Nanobody mutations against a thiamine-binding domain protein

An arginine near the end of a helix stands out at this site, its long side chain offering both hydrogen bonds and a surface to lie against. It belongs to the target, a thiamine-binding protein domain-containing protein from the TACK group of archaea. All the complexes here are modeled, so structures and binding outcomes alike are predictions, not measurements.

Target sequence: MAKMVVSLSVTPLGTGSTHLSSYVRAATEVLRELGVKYRTAAGFTDIELDDYATLAEILKRIEARLEAMGVKRLDYIIKIDRRMDQELTIEGKIAKVER

Starting nanobody: EVQLVESGGGVVQPGGSLRLSCAASGSTSSIVVMYWYRQAAGIERELIATINKDDYANYVDSVKGRFTISRDNSENTMYLQMNSLRAEDTGLYYCAAILSFFDPENKYWGQGTLVTVSS

Predicted starting complex, target first:
Amino acid sequence: MAKMVVSLSVTPLGTGSTHLSSYVRAATEVLRELGVKYRTAAGFTDIELDDYATLAEILKRIEARLEAMGVKRLDYIIKIDRRMDQELTIEGKIAKVER
Amino acid sequence: EVQLVESGGGVVQPGGSLRLSCAASGSTSSIVVMYWYRQAAGIERELIATINKDDYANYVDSVKGRFTISRDNSENTMYLQMNSLRAEDTGLYYCAAILSFFDPENKYWGQGTLVTVSS
């Protein structure tokens, strides 16, 4: 079972701008509580995952947290980078680009 | 399933250090994430650190740089090295574990070990 890298961006829609940091913090807390390896960049969070079921659990929990905070519409952007023949890591993808 | 037993708590002066241990037994090869939580008097239990099966560690901001979570080679014992301790670190420290990402609410808990930081 090869590890994949998922790049995730979640954008709450129809909210005031004064609460954007709290929504980002709530999503990050989900990742921390699940113990997954992640790295947050300017527009996306990269996550190392073993399977698609864990991704589904992440999305469910992020949505539940944001819904409890009054969010009524979410926009997701998800890029999945998976090789069937080897594991991918966040560091490995960065090193490949920078050499 | 799994049983978790904490040890290493005690009384320490501000600026001091302690090392907590969490010994796991039972189905330990099934553990996917281990946690340290702490609970100060009158406050809800709070997560402070995690370590996953790939030894990736994460910390809340209040302990980052001062606390280090680790495991031994057997993965049967987790540690929390606590440095530069402050009065606000006083509390009951619990270890916890999950065996599945799909049931993260259903954690296995230790009994807790008390840490007192007093001037």

Numbering runs sequentially along each chain and follows no antibody scheme. Each trial mutates the best design so far, initially the starting nanobody, and is judged against it.

1. Glu105Arg, in CDR3, is expected to give a weaker binder. The glutamate lies against target Arg61 and forms a salt bridge with it. The variant cannot be placed reliably, but swapping an attractive pair for two positive charges is the likely problem.

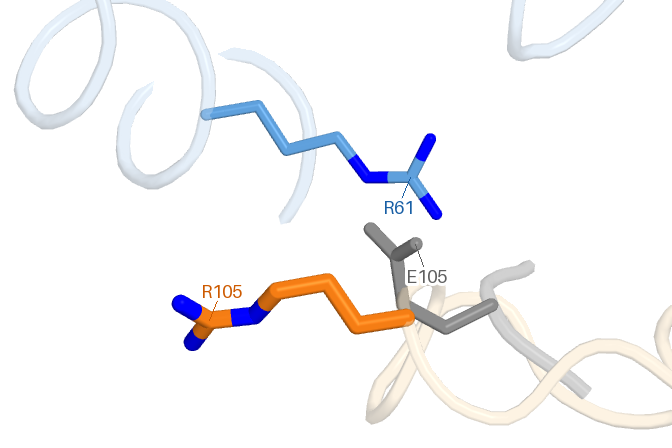
Glu105Arg beside target Arg61, with the old side chain in gray, the new one in orange and the target in blue. The close-ups each come from a single predicted structure, whose polar contacts are dashed; the text counts only contacts that most of the models share.

2. With Asp54Glu in CDR2, a weaker binder is predicted. The aspartate makes a salt bridge to Lys3, in a target loop. Glutamate keeps the charge, so its extra methylene may fit poorly, though the new pose is too uncertain to tell.

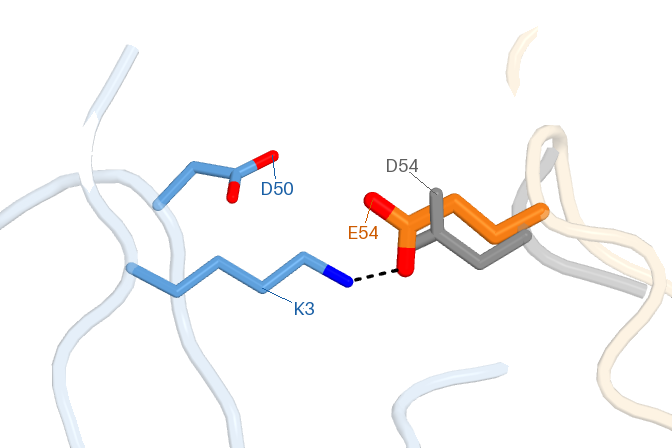
Asp54Glu with target Lys3 and Asp50.

3. Tyr56Thr in CDR2 and Phe101Ile in CDR3 together are expected to make a much weaker binder. Tyr56 covers target Val36 and Lys37 and hydrogen-bonds to the backbone of target Tyr38, while Phe101 rests on target Leu34 and Thr54. Both rings go at once and no dependable pose emerges, so their effects cannot be separated.

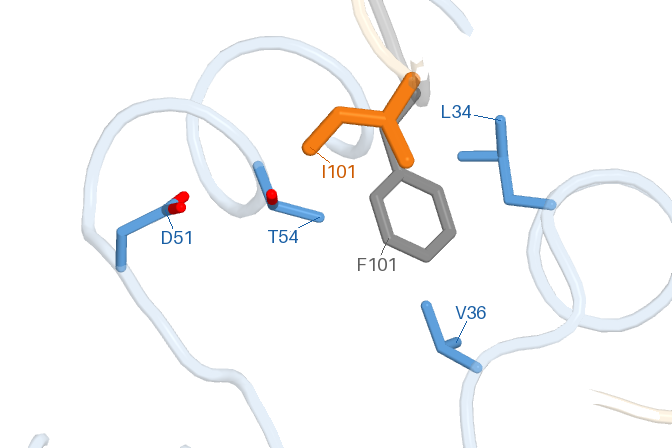
Phe101Ile overlaid on the earlier pose, with target Leu34, Val36, Asp51 and Thr54.

4. The prediction for Asn58Ala, in CDR2, is a weaker binder. The asparagine sits against target Arg32 and Tyr38 and hydrogen-bonds to both, linking a helix to a strand. The variant's placement is uncertain, but a methyl group cannot supply those bonds.

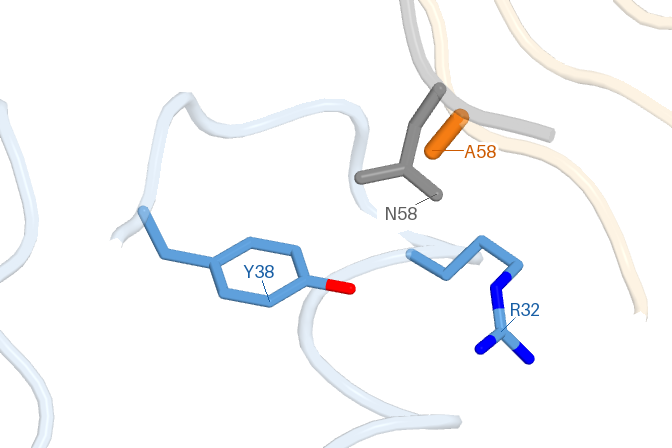
Asn58Ala with target Arg32 and Tyr38.

5. Combining Tyr35Phe, Tyr56Asp and Phe102Gly, one in each CDR, is predicted to yield a far weaker binder. This removes the Tyr35 hydroxyl, the likely donor to the backbone of target Glu33, along with the ring over target Val36 and Lys37 and the ring against target Ala53. Without a reliable pose, any of these losses could be responsible.

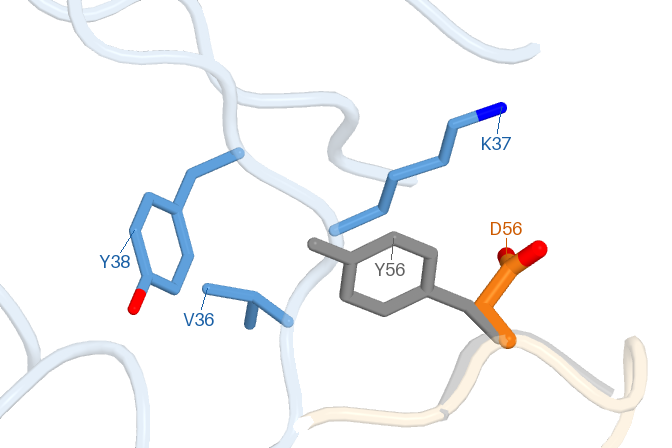
Tyr56Asp overlaid on the earlier pose, with target Val36, Lys37 and Tyr38.

6. A much weaker binder is expected from Lys53Ile in CDR2 plus Pro104Ser in CDR3. Lys53 forms a salt bridge with target Asp50, and Pro104 nestles against target Leu34 and Arg61. The new contacts are unresolved, but isoleucine carries no charge and serine offers less nonpolar surface and backbone restraint.

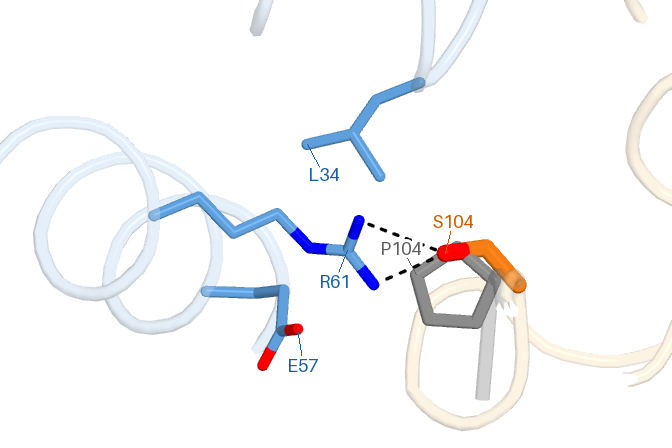
Pro104Ser with target Leu34, Glu57 and Arg61.

7. Lys53Asn alone is expected to be a weaker binder. Although the variant has no clear pose, a short, neutral amide cannot reproduce the salt bridge to target Asp50. Polarity alone seems insufficient here.

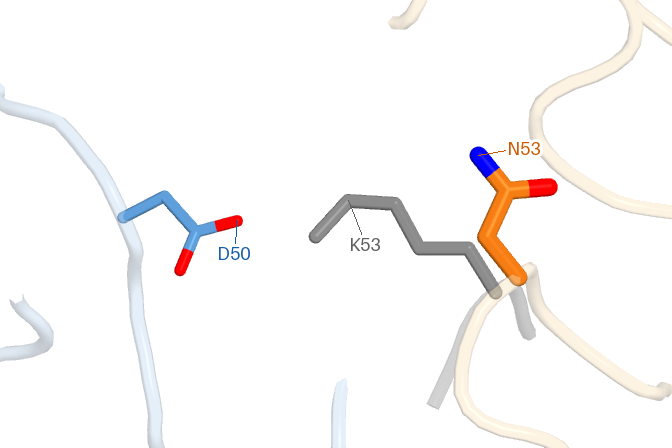
Lys53Asn with target Asp50.

8. Val33Met in CDR1, together with Pro104Ile and Glu105Trp, gives what is predicted to be a far weaker binder. Val33 sits on target Gly35, and both CDR3 residues meet target Arg61. All three side chains grow and the salt-bridging acid disappears. Crowding or lost charge could explain the result, but the modeled complex is too uncertain to decide.

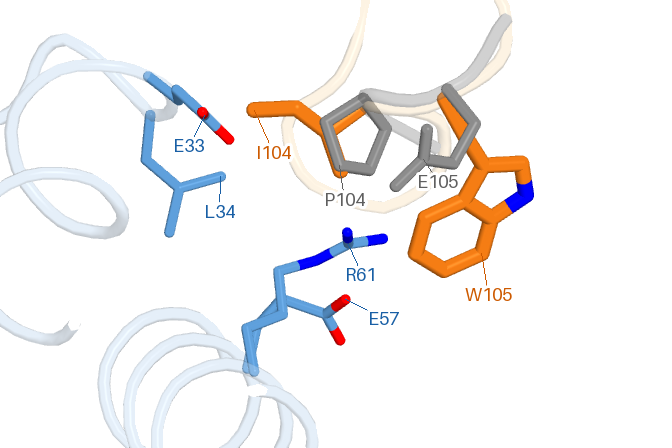
Pro104Ile and Glu105Trp overlaid on the earlier pose, with target Glu33, Leu34, Glu57 and Arg61.

9. Tyr59Ile, in CDR2, leaves predicted binding about the same. The tyrosine only grazes target Arg32 and isoleucine makes no lasting contact, as suits a peripheral position. Binder Asn58 also stops leaning on target Tyr38, at no evident cost. The starting nanobody remains the best design so far.

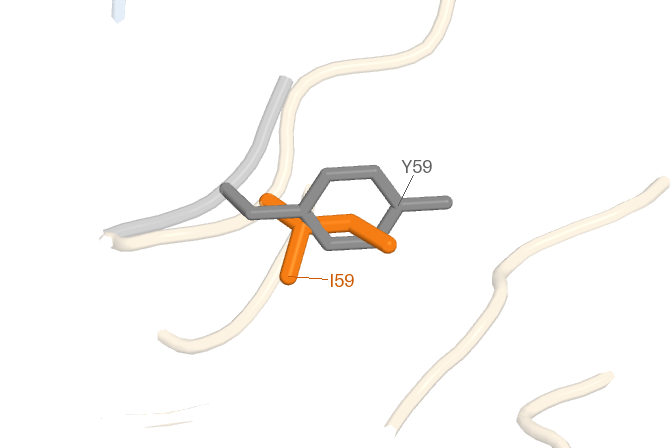
Tyr59Ile, with no target residue near enough to draw.

10. Pro104Leu is expected to make a stronger binder. Leucine keeps proline's contacts with target Leu34 and Arg61 and also reaches target Glu33, plausibly filling the space between the helices better. Elsewhere, binder Thr50 meets target Arg32, Phe102 meets target Glu57, and Lys107 gains a salt bridge to target Glu33, while Phe101 leaves target Thr54. The mutation is carried forward.

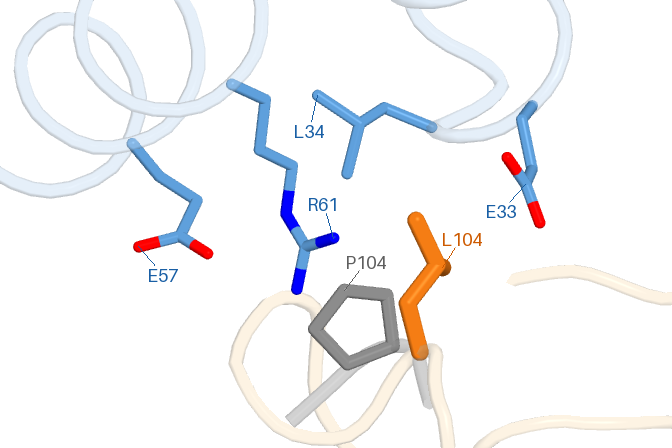
Pro104Leu with target Glu33, Leu34, Glu57 and Arg61.

11. Phe101Ile, Leu104Pro and Glu105Asp together yield a stronger predicted binder. The contacts do not explain why. Ile101 only brushes target Leu34, Thr54 and Glu57, whereas the ring rested on Leu34. Proline gives up target Glu33, and the shorter acid keeps the salt bridge to target Arg61. All three mutations enter the best design so far, with none earning individual credit.

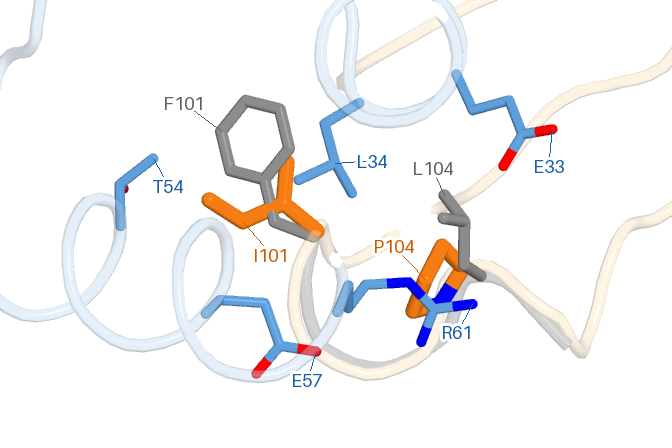
Leu104Pro and Phe101Ile with target Glu33, Leu34, Thr54, Glu57 and Arg61.

12. With Tyr56Trp and Pro104Leu, the nanobody is expected to be a stronger binder. The broader indole retains target Val36 and Lys37 and extends to Tyr38, while leucine again reaches target Glu33. Binder Thr50 gains a hydrogen bond to the backbone of target Arg32, and Lys107 settles against target Glu33. Fuller packing probably helps, though each mutation's share is unknown. Both are kept.

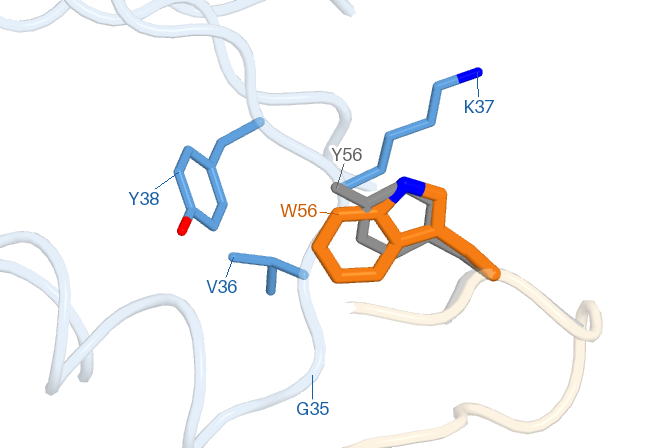
Tyr56Trp with target Gly35, Val36, Lys37 and Tyr38.

13. Thr50Asn in CDR2, with Trp56Glu and Phe102Tyr, is predicted to produce a much weaker binder. Asn50 keeps the bond to the backbone of target Arg32 but loses the packing. Glu56 still touches target Lys37 and pairs with target Lys3, yet gives up the other indole contacts and approaches the like charge of target Glu48. Tyr102 retains target Glu57 but not Ala53, and binder Asn58 loses both hydrogen bonds. One new salt bridge apparently cannot offset all this.

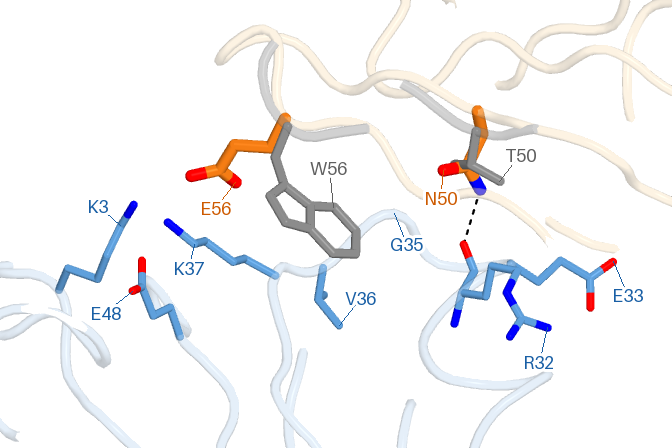
Trp56Glu and Thr50Asn with target residues including Lys3, Arg32, Val36, Lys37 and Glu48.

14. For Thr50Gly with Trp56Asp, the expectation is a far weaker binder. Glycine lets go of target Arg32, and aspartate contacts only target Lys37. Binder Asn58 loses its hydrogen bonds, and Lys107 its packing against target Glu33. Binder Tyr59 gains a backbone hydrogen bond to target Arg32, but binder Lys64 brings a positive charge near that arginine. The disruption seems to spread beyond the mutated positions.

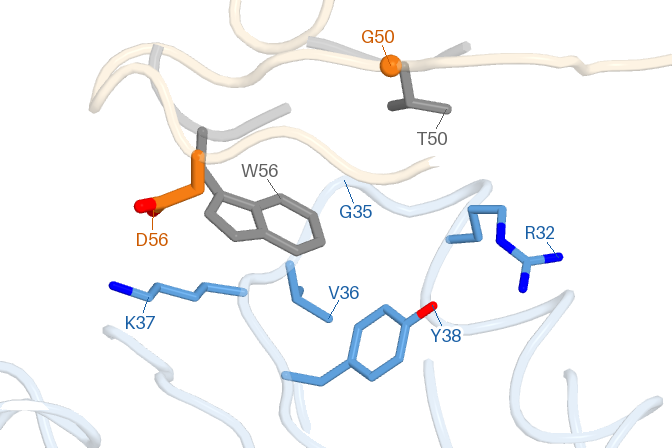
Trp56Asp and Thr50Gly with target Arg32, Gly35, Val36, Lys37 and Tyr38.

15. The CDR2 pair Thr50Gln and Asn52Thr is expected to give a much weaker binder. The original residues hydrogen-bond to the target backbone at Arg32 and Gly35, respectively. Such bonds demand precise reach, which these polar replacements may lack, although there is no trustworthy pose to check.

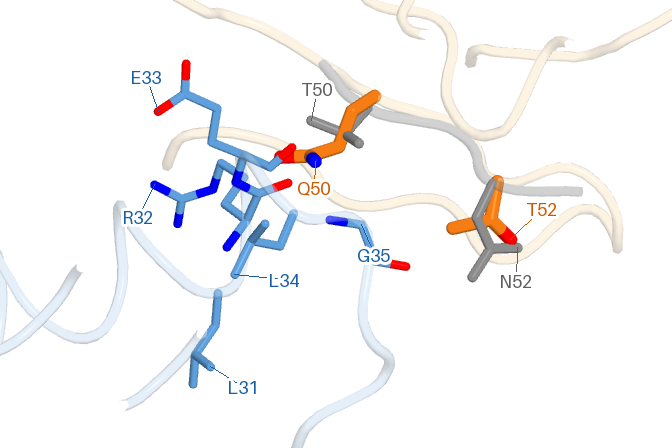
Thr50Gln and Asn52Thr overlaid on the earlier pose, with target Leu31 through Gly35.

16. Asp54Glu, with Ile101Asn and Lys107Asn in CDR3, makes a far weaker binder in the predictions. Going into this trial, Asp54 only skims target Lys3, Ile101 rests on target Thr54, and Lys107 lies along target Glu33 in a salt bridge. The variant's pose is unresolved. Lost packing and charge may contribute, as may Asp54Glu, which is unfavorable alone in trial 2.

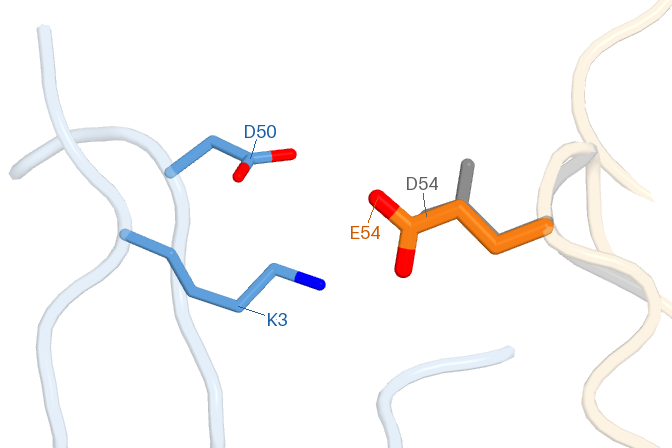
Asp54Glu overlaid on the earlier pose, with target Lys3 and Asp50.

17. Introducing Lys53Phe and Tyr59Trp is expected to leave a much weaker binder. Phenylalanine replaces the salt bridge to target Asp50 with a glancing contact, while tryptophan, like tyrosine, hardly reaches target Arg32. The lost charge pair is the likelier cause, consistent with trial 7.

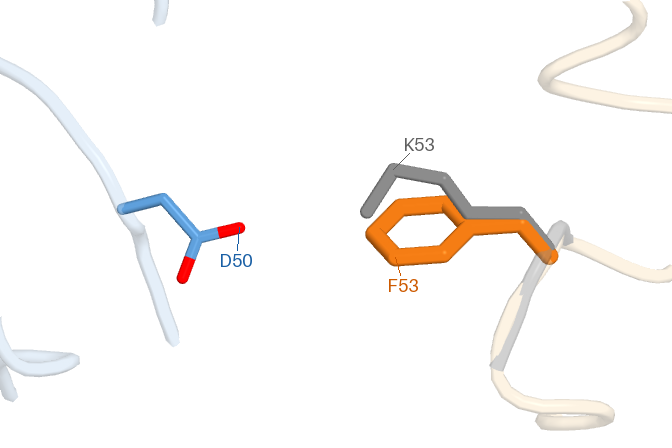
Lys53Phe with target Asp50.

18. Thr50Arg, Lys53Arg and Trp56Met together are predicted to make a far weaker binder. No convincing pose is found. Arg50 could crowd and repel target Arg32, Arg53 may meet target Asp50 differently despite keeping the charge, and methionine lacks the flat face that covers target Val36 through Tyr38.

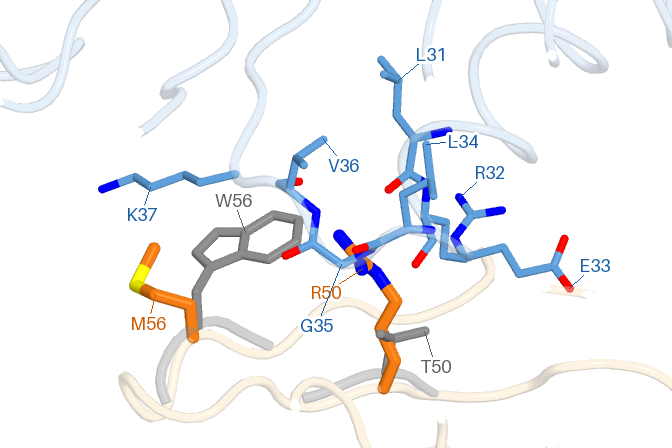
Thr50Arg and Trp56Met overlaid on the earlier pose, with target Leu31 through Lys37.

The best design overall comes from trial 12 and differs from the start by Tyr56Trp, Phe101Ile, Pro104Leu and Glu105Asp. It is expected to be a much stronger binder than the starting nanobody, and its interface is modeled with moderate confidence.

Final nanobody: EVQLVESGGGVVQPGGSLRLSCAASGSTSSIVVMYWYRQAAGIERELIATINKDDWANYVDSVKGRFTISRDNSENTMYLQMNSLRAEDTGLYYCAAILSIFDLDNKYWGQGTLVTVSS

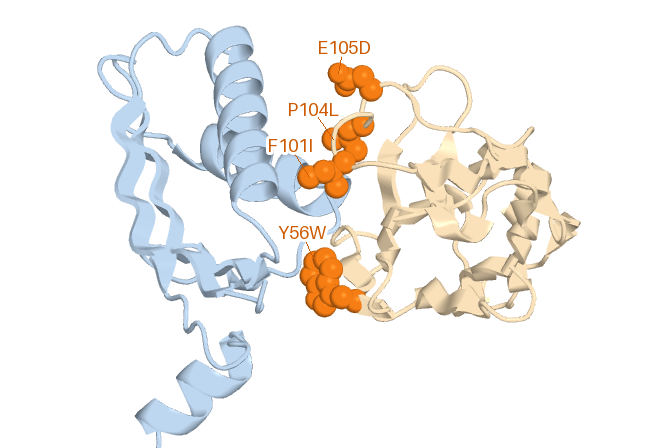
The whole final complex, with the target in pale blue, the binder in pale orange and side chains that differ from the start as orange spheres.

Against this target, the predictions favor close packing flanked by complementary charges. A large aromatic at binder position 56 covers target Val36 through Tyr38, and leucine at 104 spans target Glu33, Leu34 and Arg61. Nonpolar Ile101 and Phe102 lie along the target helix bearing Ala53, Thr54 and Glu57. Around them, lysine at 53 pairs with target Asp50, an acid at 105 with target Arg61, and lysine at 107 with target Glu33. Short polar side chains supply hydrogen bonds, Asn58 to target Arg32 and Tyr38, and Thr50 and Asn52 to the target backbone.

Single mutations argue against a positive charge at binder position 105, a neutral residue at 53, a longer acid at 54 and removal of the amide at 58. Less directly, since the evidence comes from combined mutations, the predictions also disfavor small or acidic residues at 56 and replacement of Thr50 or Asn52.